Designing a minibinder against an archaeal 5'-deoxynucleotidase

The target is a 5'-deoxynucleotidase from an archaeon of the Thermoproteota, an enzyme of a family that removes the phosphate from deoxynucleoside monophosphates. The sequence used here may be only one domain of the protein. Everything said below about structure and binding comes from computer prediction; nothing has been measured.

Target sequence: MNTLDFLLKAYEIKELKRSGWVKKVNIVEAETVASHVFGMLFIASLFFDDPELYKLIILHDLHEVIIGDLMPEEKFSGIEKTEYDAFLKLIQNLDEDKKKELIELFKRSQESQILKEIDKLDMAIQALYYKNRGYPKEKLEEFILSAEKYIKSPNLRKILEEVKERFEK

The binder is a minibinder of 87 residues, built mostly of helices.

Starting design: SKEKRELRLKKLKTMMKVYIKIQAIDDEVKDEAEEIMNELIYAIENGASKEIYRKLLEEFIKLLNLPEDPIKKLLDELDKVEEEEDQ

Backbone model:
Amino acid sequence: MNTLDFLLKAYEIKELKRSGWVKKVNIVEAETVASHVFGMLFIASLFFDDPELYKLIILHDLHEVIIGDLMPEEKFSGIEKTEYDAFLKLIQNLDEDKKKELIELFKRSQESQILKEIDKLDMAIQALYYKNRGYPKEKLEEFILSAEKYIKSPNLRKILEEVKERFEK
Amino acid sequence: SKEKRELRLKKLKTMMKVYIKIQAIDDEVKDEAEEIMNELIYAIENGASKEIYRKLLEEFIKLLNLPEDPIKKLLDELDKVEEEEDQ
């Protein structure tokens, strides 16, 4: 197997719907995981001059083409090892030097506090976007509350507070 | 409680589904593993003896050639399902 086989499998991320919008808000044409990753890159590029962070964002959800985008209540104890094993399966046929590089980046992406904050902010902005498109506020509120729990960075916090203010209007 | 047992069973099924996606070497093994999983879940739901559904789990483990860590996690989760049955 070769690089193209990897790319074709990874490209499924462009079709994988974000489970939260589908299952909790009943949005049929929900954004994809790839769309979410692109949104995170908007936020990262505006607030951080850090090309390594961009690489982490690009990779952090790729394992979901193997196991899907599991809802929090579907996750079981030790899921982090399973997510790692899914990533290993995804990259298994790349050459050893490339595999080592991607494994390091994936591990760092799972440990990055700022990536997690960006992830949550993208989710909160997307929830506001859906509210403005007419989806029910009460179903979207949990995504705002979830983001509130994690975002500490002053720059990101400022945006989150603006999201919250507009979400209530 | 019945609600806790249902939650544990859903987590067991999710765990089995994920291991099929990671470990199955081809579509034939995938389909066979899904059949065993469905039989195991059905057996538990319908009150089959522990011997019956634990044998199905052993067949699942063998078919997928699961490594040690997934085996341990599956057995631990099945133990939790059984504990809820006894309450």

The starting design lays its helix 1 along the target, with a smaller contribution from helix 4. In the middle of helix 1, binder V18, K21 and I22 sit over a greasy patch made by target I66 and I67, and I22 also reaches target A86. The backbones of K21 and I22 each hydrogen-bond to target K89. One turn or so earlier in the helix, binder T14 lies against target E74 and M15 against target F76. F76 belongs to a loop, K75 to G78, that joins two target helices. From helix 4, binder K73 touches G78 at the end of that loop. The site therefore offers a hydrophobic patch, an exposed aromatic ring, and a rim of charged and polar groups. Each design below changes one or two binder residues in the best design so far, which we call the template.

The first design makes two changes, M15Q on helix 1 and K73H on helix 4. In the starting design M15 rests against target F76, and K73 touches target G78. The predicted effect of the pair is positive, by a plain margin, so this design becomes the template. Q15 keeps the contact with F76, while H73 touches S77 as well as G78. A likely reason is that polar side chains suit this partly polar loop, but the two changes came together and neither can be given the credit alone.

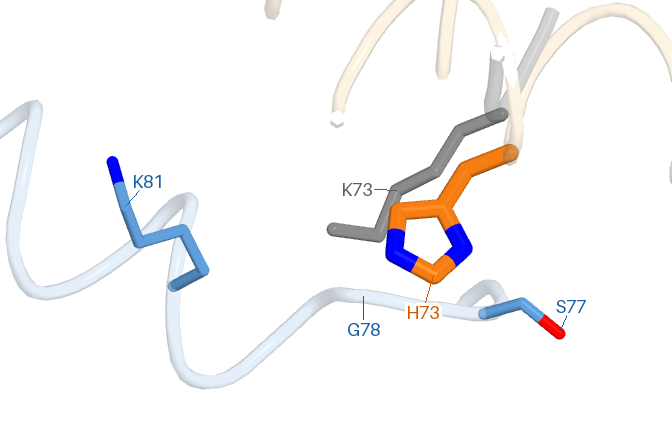
Close-up of K73H, with the old side chain in gray, the new one in orange and target residues S77, G78 and K81 in blue. These views use one predicted model apiece and draw its polar contacts as dashes; the discussion ignores those that don't recur across predictions.

The next design changes Y19 on helix 1 to phenylalanine, Y19F. In the template, Y19 lies against target F76. The change removes a single hydroxyl group and leaves the ring. It is predicted to destabilize the complex, and the drop is large; the template stays. F19 now sits against target T82 instead of F76, and neighboring V18 also loses its contact with F76. The hydroxyl is the only chemical difference, so it presumably matters, though the contacts don't show what it does.

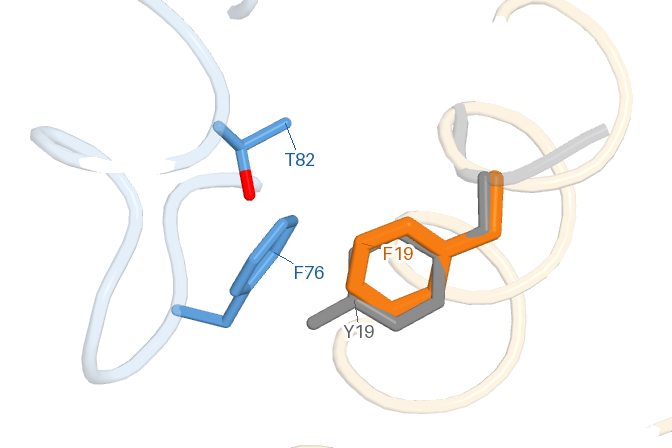
Close-up of Y19F, with target residues F76 and T82.

Now consider E35K, on helix 2. This swaps a negative charge for a positive one at a position where E35 has no steady contact with the target. Predicted affinity stays about where it was, and the template is kept. K35 finds no steady contact either. The simplest inference is that the position lies too far from the target for its charge to count for much.

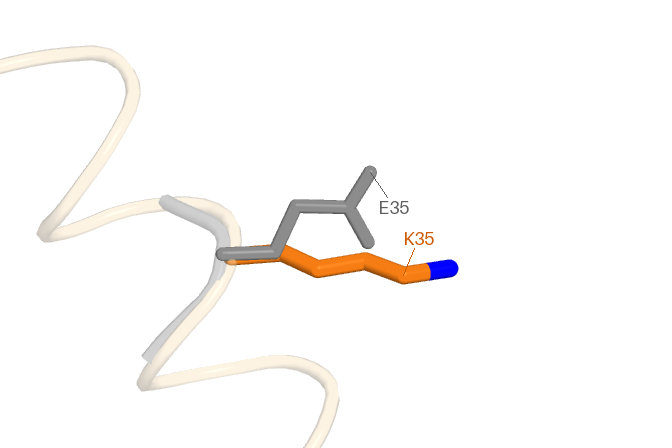
Close-up of E35K, where no target residue is close enough to be drawn.

The next change is I22L, in the middle of helix 1. I22 touches target I67 and A86, and its backbone hydrogen-bonds to K89. Leucine has the same number of carbons, arranged differently. The modelled interaction is neither clearly stronger nor clearly weaker, so the template stands. L22 keeps A86 and the backbone hydrogen bond, gives up I67, and touches the side of K89. Meanwhile K21 picks up I67. The likely reason for so little change is that one greasy side chain has replaced another of equal size.

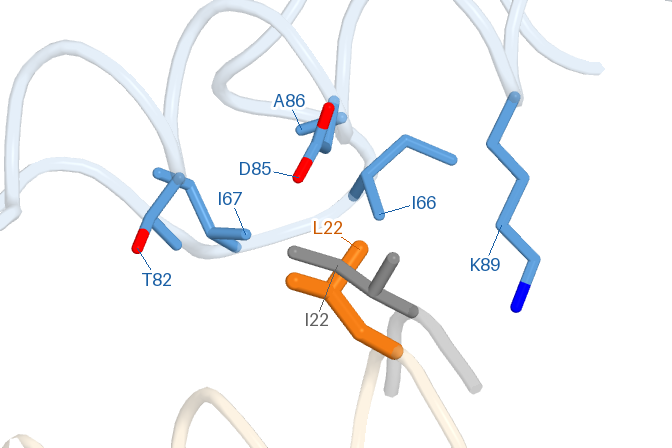
Close-up of I22L, with target residues I66, I67, T82, D85, A86 and K89.

One position further along helix 1 is Q23, and the change is Q23F. In the template Q23 makes no steady contact with the target. This change is predicted to boost binding, plainly though not dramatically, and the design is the new template. F23 now lies against target D85, and I22 beside it also reaches D85. An aspartate is not an obvious partner for a phenylalanine, so the gain is best read, cautiously, as coming from a large side chain covering surface that the glutamine left open.

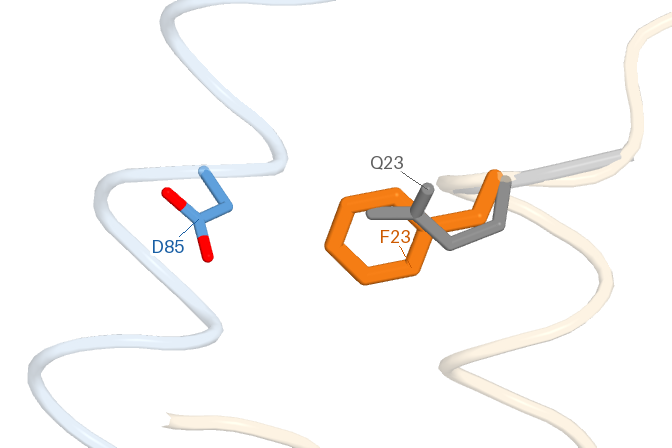
Close-up of Q23F, with target residue D85.

With F23 in place, the next design tests K21L. K21 rests against target I66, part of the greasy patch, so a leucine looks like a natural partner on paper. Predicted affinity is essentially unchanged, and the template is kept. L21 sits near I66, I67 and K89 but makes only marginal contact with each. The probable lesson is that greasy character alone adds little here when the shorter side chain gains no firm contact.

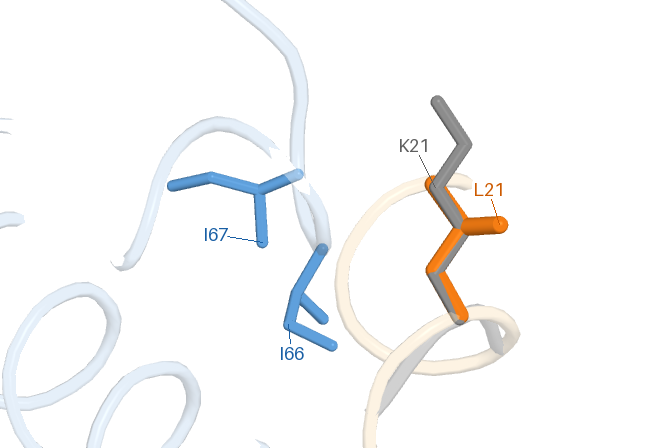
Close-up of K21L, with target residues I66 and I67.

The next design carries two changes, T14N on helix 1 and P70N on helix 4. T14 touches target L70, E74 and F76, while P70 comes only marginally close to target D85. Together the changes are predicted to stabilize the complex, a plain improvement, and this design takes over as the template. N14 hydrogen-bonds to the backbone of E74, and N70 hydrogen-bonds to both K81 and D85. Nearby, K11 now hydrogen-bonds to the backbone of target K75, and Q15 to the backbone of target S77. Asparagine's polar amide is well suited to such bonds, which probably helps, but the pair was never split, so the share of each is unknown.

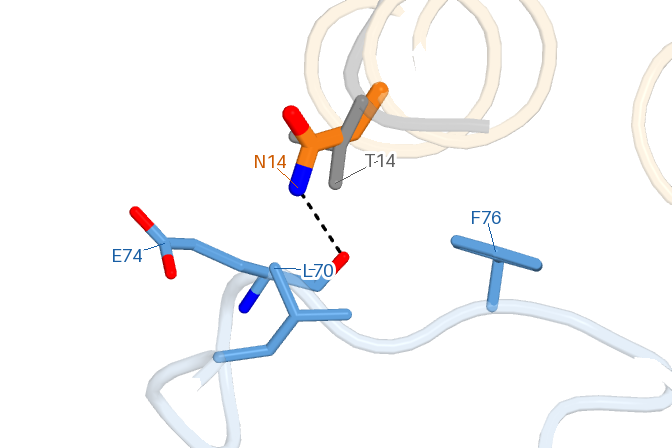
Close-up of T14N, with target residues L70, E74 and F76.

K11, near the start of the contact region on helix 1, is then changed to arginine, K11R. In the template K11 hydrogen-bonds to the backbone of target K75. The predicted strength of binding comes out about the same, and the template does not move. R11 hydrogen-bonds to the backbone of E73 as well as K75, while binder D69 loses its contact with target K81. Both side chains are long and positively charged, which likely explains why one stands in for the other at no clear gain or cost.

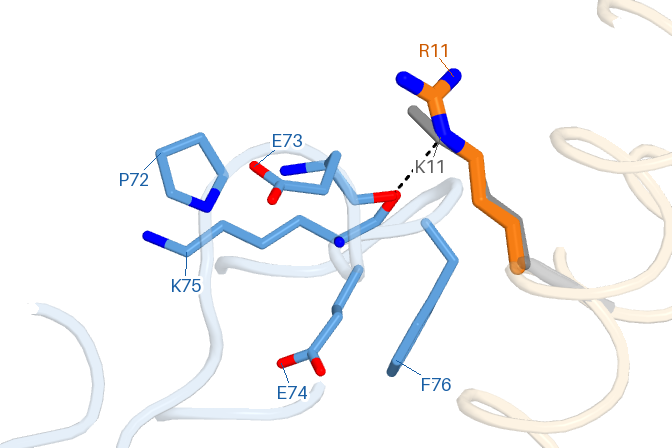
Close-up of K11R, with target residues P72, E73, E74, K75 and F76.

The next design combines L7F, early in helix 1, with I22V. L7 is only marginally in contact with target E73; I22 touches I67, D85 and A86. The modelled interaction gets weaker, by a plain amount, and the template is retained. F7 still has only a marginal contact with E73. V22 keeps D85 and A86 but loses I67, and the hydrogen bonds from Q15 to S77 and from N70 to K81 also disappear. Valine is smaller than isoleucine and may fill the patch less well, but with L7F present as well, the loss cannot be pinned on either change.

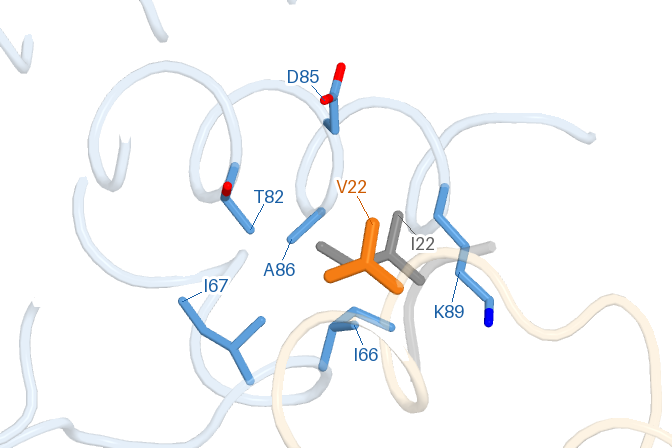
Close-up of I22V, with target residues I66, I67, T82, D85, A86 and K89.

Position 22 is changed again, this time alone, in I22E. The old isoleucine touches I67, D85 and A86, and the new residue brings a negative charge. Predicted affinity falls steeply, and the template stays in place. The model no longer settles on a placement that can be trusted, so there are no new contacts to interpret. A reasonable inference is that a charged side chain is a poor match for the greasy I67 and A86, and worse still beside the like-charged D85.

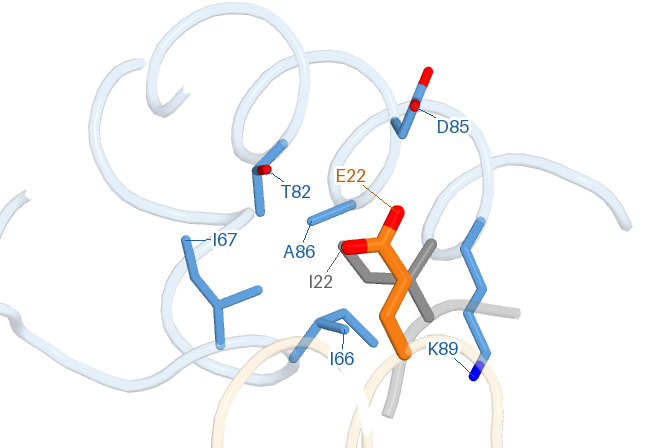
Close-up of I22E, with target residues I66, I67, T82, D85, A86 and K89.

The next change is V18A, also in the middle of helix 1. V18 lies against target I67 and F76, and alanine is a smaller greasy residue. The predicted effect is positive and plain, and this design becomes the template. A18 still touches both I67 and F76. Around it, N14 gains contact with F76 and K21 regains I66. Perhaps the smaller side chain lets its neighbors settle closer, but the contacts at position 18 itself do not explain the gain.

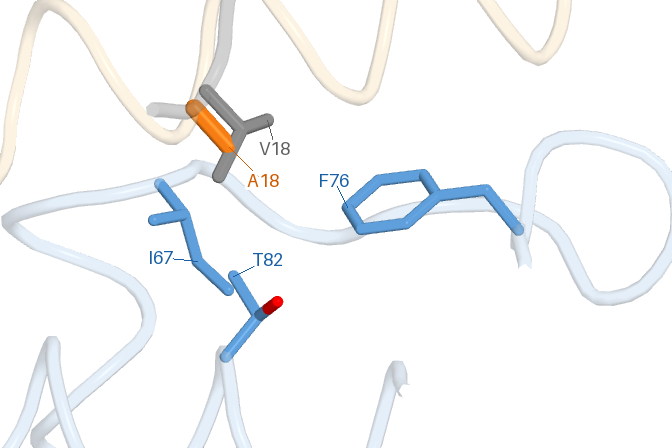
Close-up of V18A, with target residues I67, F76 and T82.

Another pair follows, L7F with I22L. In this template L7 again only grazes target E73, and I22 touches I67, T82, D85 and A86. The pair is predicted to diminish binding by a large margin, so the template is unchanged. F7 now makes a proper contact with E73, and L22 keeps I67, D85 and A86 but loses T82. Elsewhere A18 loses I67, Y19 loses T82 and K21 loses I66. I22L made no clear difference when tried alone in an earlier template, so L7F is under suspicion, but the template has changed since then and the question stays open.

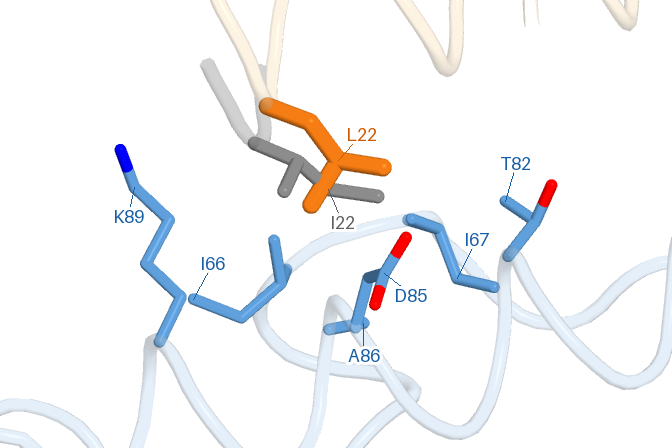
Close-up of I22L, with target residues I66, I67, T82, D85, A86 and K89.

Next comes Q15Y. Q15 rests against target F76 and hydrogen-bonds to the backbone of S77. Tyrosine could in principle do both, and it adds an aromatic ring next to F76. The change is nevertheless predicted to destabilize the complex strongly, and the template holds. Y15 does keep F76 and the hydrogen bond, and even adds contact with the S77 side chain, so its own contacts do not account for the loss. What changes is nearby: A18 loses both I67 and F76. The bulkier ring may be crowding its neighbors.

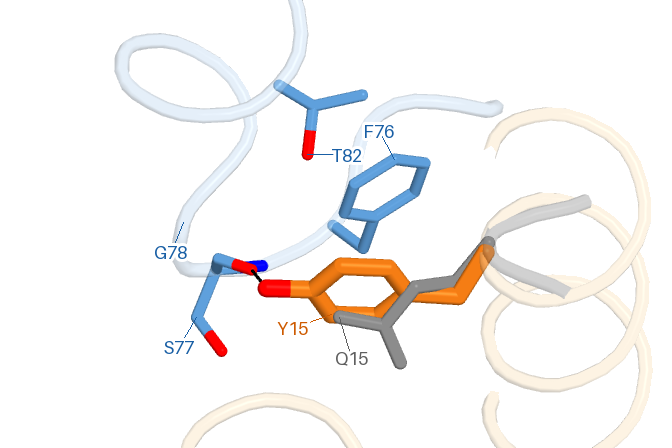
Close-up of Q15Y, with target residues F76, S77, G78 and T82.

The next design pairs K11L on helix 1 with E77R on helix 4. K11 touches target K75. Binder E77 rests against F76 and hydrogen-bonds to both the backbone and the side chain of target S77. Predicted binding drops sharply, and the template is kept. L11 moves to target E74, while R77 has only marginal contact with F76 and S77. Q15 also loses its hydrogen bond to S77, and N70 loses K81. The lost hydrogen bonds of E77 are a likely part of the cause, but the design does not separate the two changes.

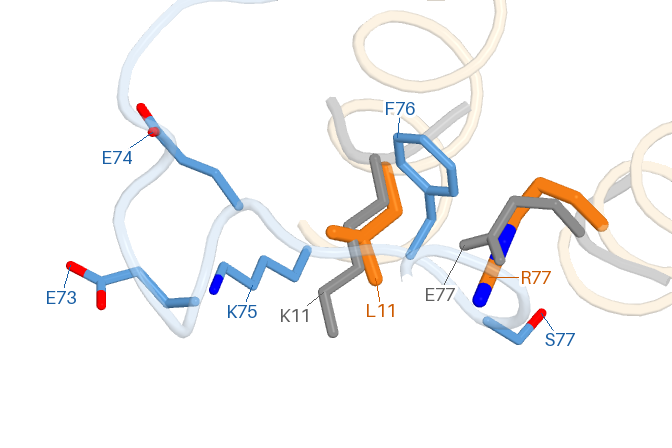
Close-up of K11L and E77R, with target residues E73, E74, K75, F76 and S77.

Positions 15 and 77 then change together, as Q15S and E77S. In the template both Q15 and E77 touch target F76 and hydrogen-bond to target S77. The modelled interaction becomes far weaker, and the template remains. S15 still touches F76 but loses its hydrogen bond, and the new serine at binder position 77 has no steady contact at all. H73 gains a hydrogen bond to target S77, while K80 loses one. Serine is polar but short, and probably cannot reach what the longer side chains reached; how much each position contributes remains unresolved.

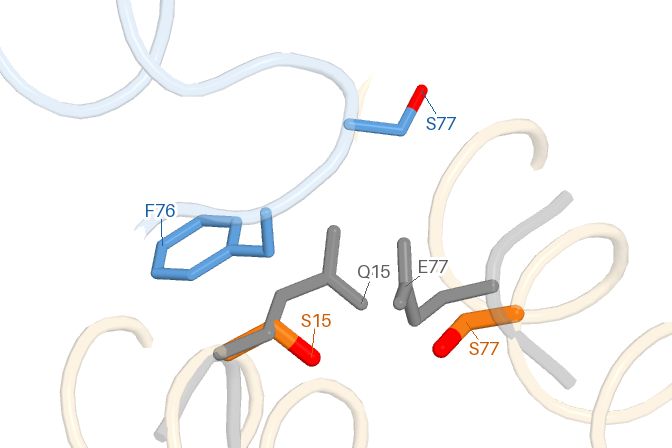
Close-up of Q15S and E77S, with target residues F76 and S77.

The best design overall is therefore the one that reached V18A. It carries six changes from the start: T14N, M15Q, V18A, Q23F, P70N and K73H. Its predicted binding is far better than that of the starting design, and its interface is modelled with confidence.

Final design: SKEKRELRLKKLKNQMKAYIKIFAIDDEVKDEAEEIMNELIYAIENGASKEIYRKLLEEFIKLLNLPEDNIKHLLDELDKVEEEEDQ

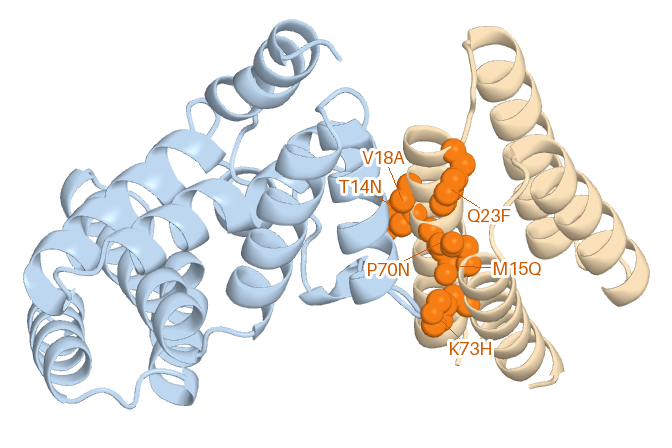
The whole final complex, with the target in pale blue, the binder in pale orange, and the side chains that differ from the start shown as orange spheres.

What does this target want from a binder? The predictions favor a helix whose middle is greasy but not bulky everywhere. Position 22 should be hydrophobic, since it faces I67 and A86: glutamate there is predicted to be very costly, while leucine alone is about as good as isoleucine. Position 18 favors small alanine over valine. Position 19 favors tyrosine, hydroxyl included, over phenylalanine. Position 23 favors phenylalanine, which covers D85, over glutamine. Position 21 tolerates either lysine or leucine.

Around the loop from K75 to G78, the predictions favor polar side chains long enough to reach it. Glutamine at 15 is preferred to tyrosine, and glutamate at 77 sits at the center of the bonds to S77, though its replacements were only tried alongside other changes. Asparagine at 14 and 70 and histidine at 73 belong to designs that improved, again only in pairs. Position 11 accepts lysine or arginine; leucine there is untested alone.

The things to avoid are a charge at position 22, a bulky ring at 15 and, more tentatively, phenylalanine at 7 and the loss of E77. Changes far from the target, such as the one at 35, are expected to matter little.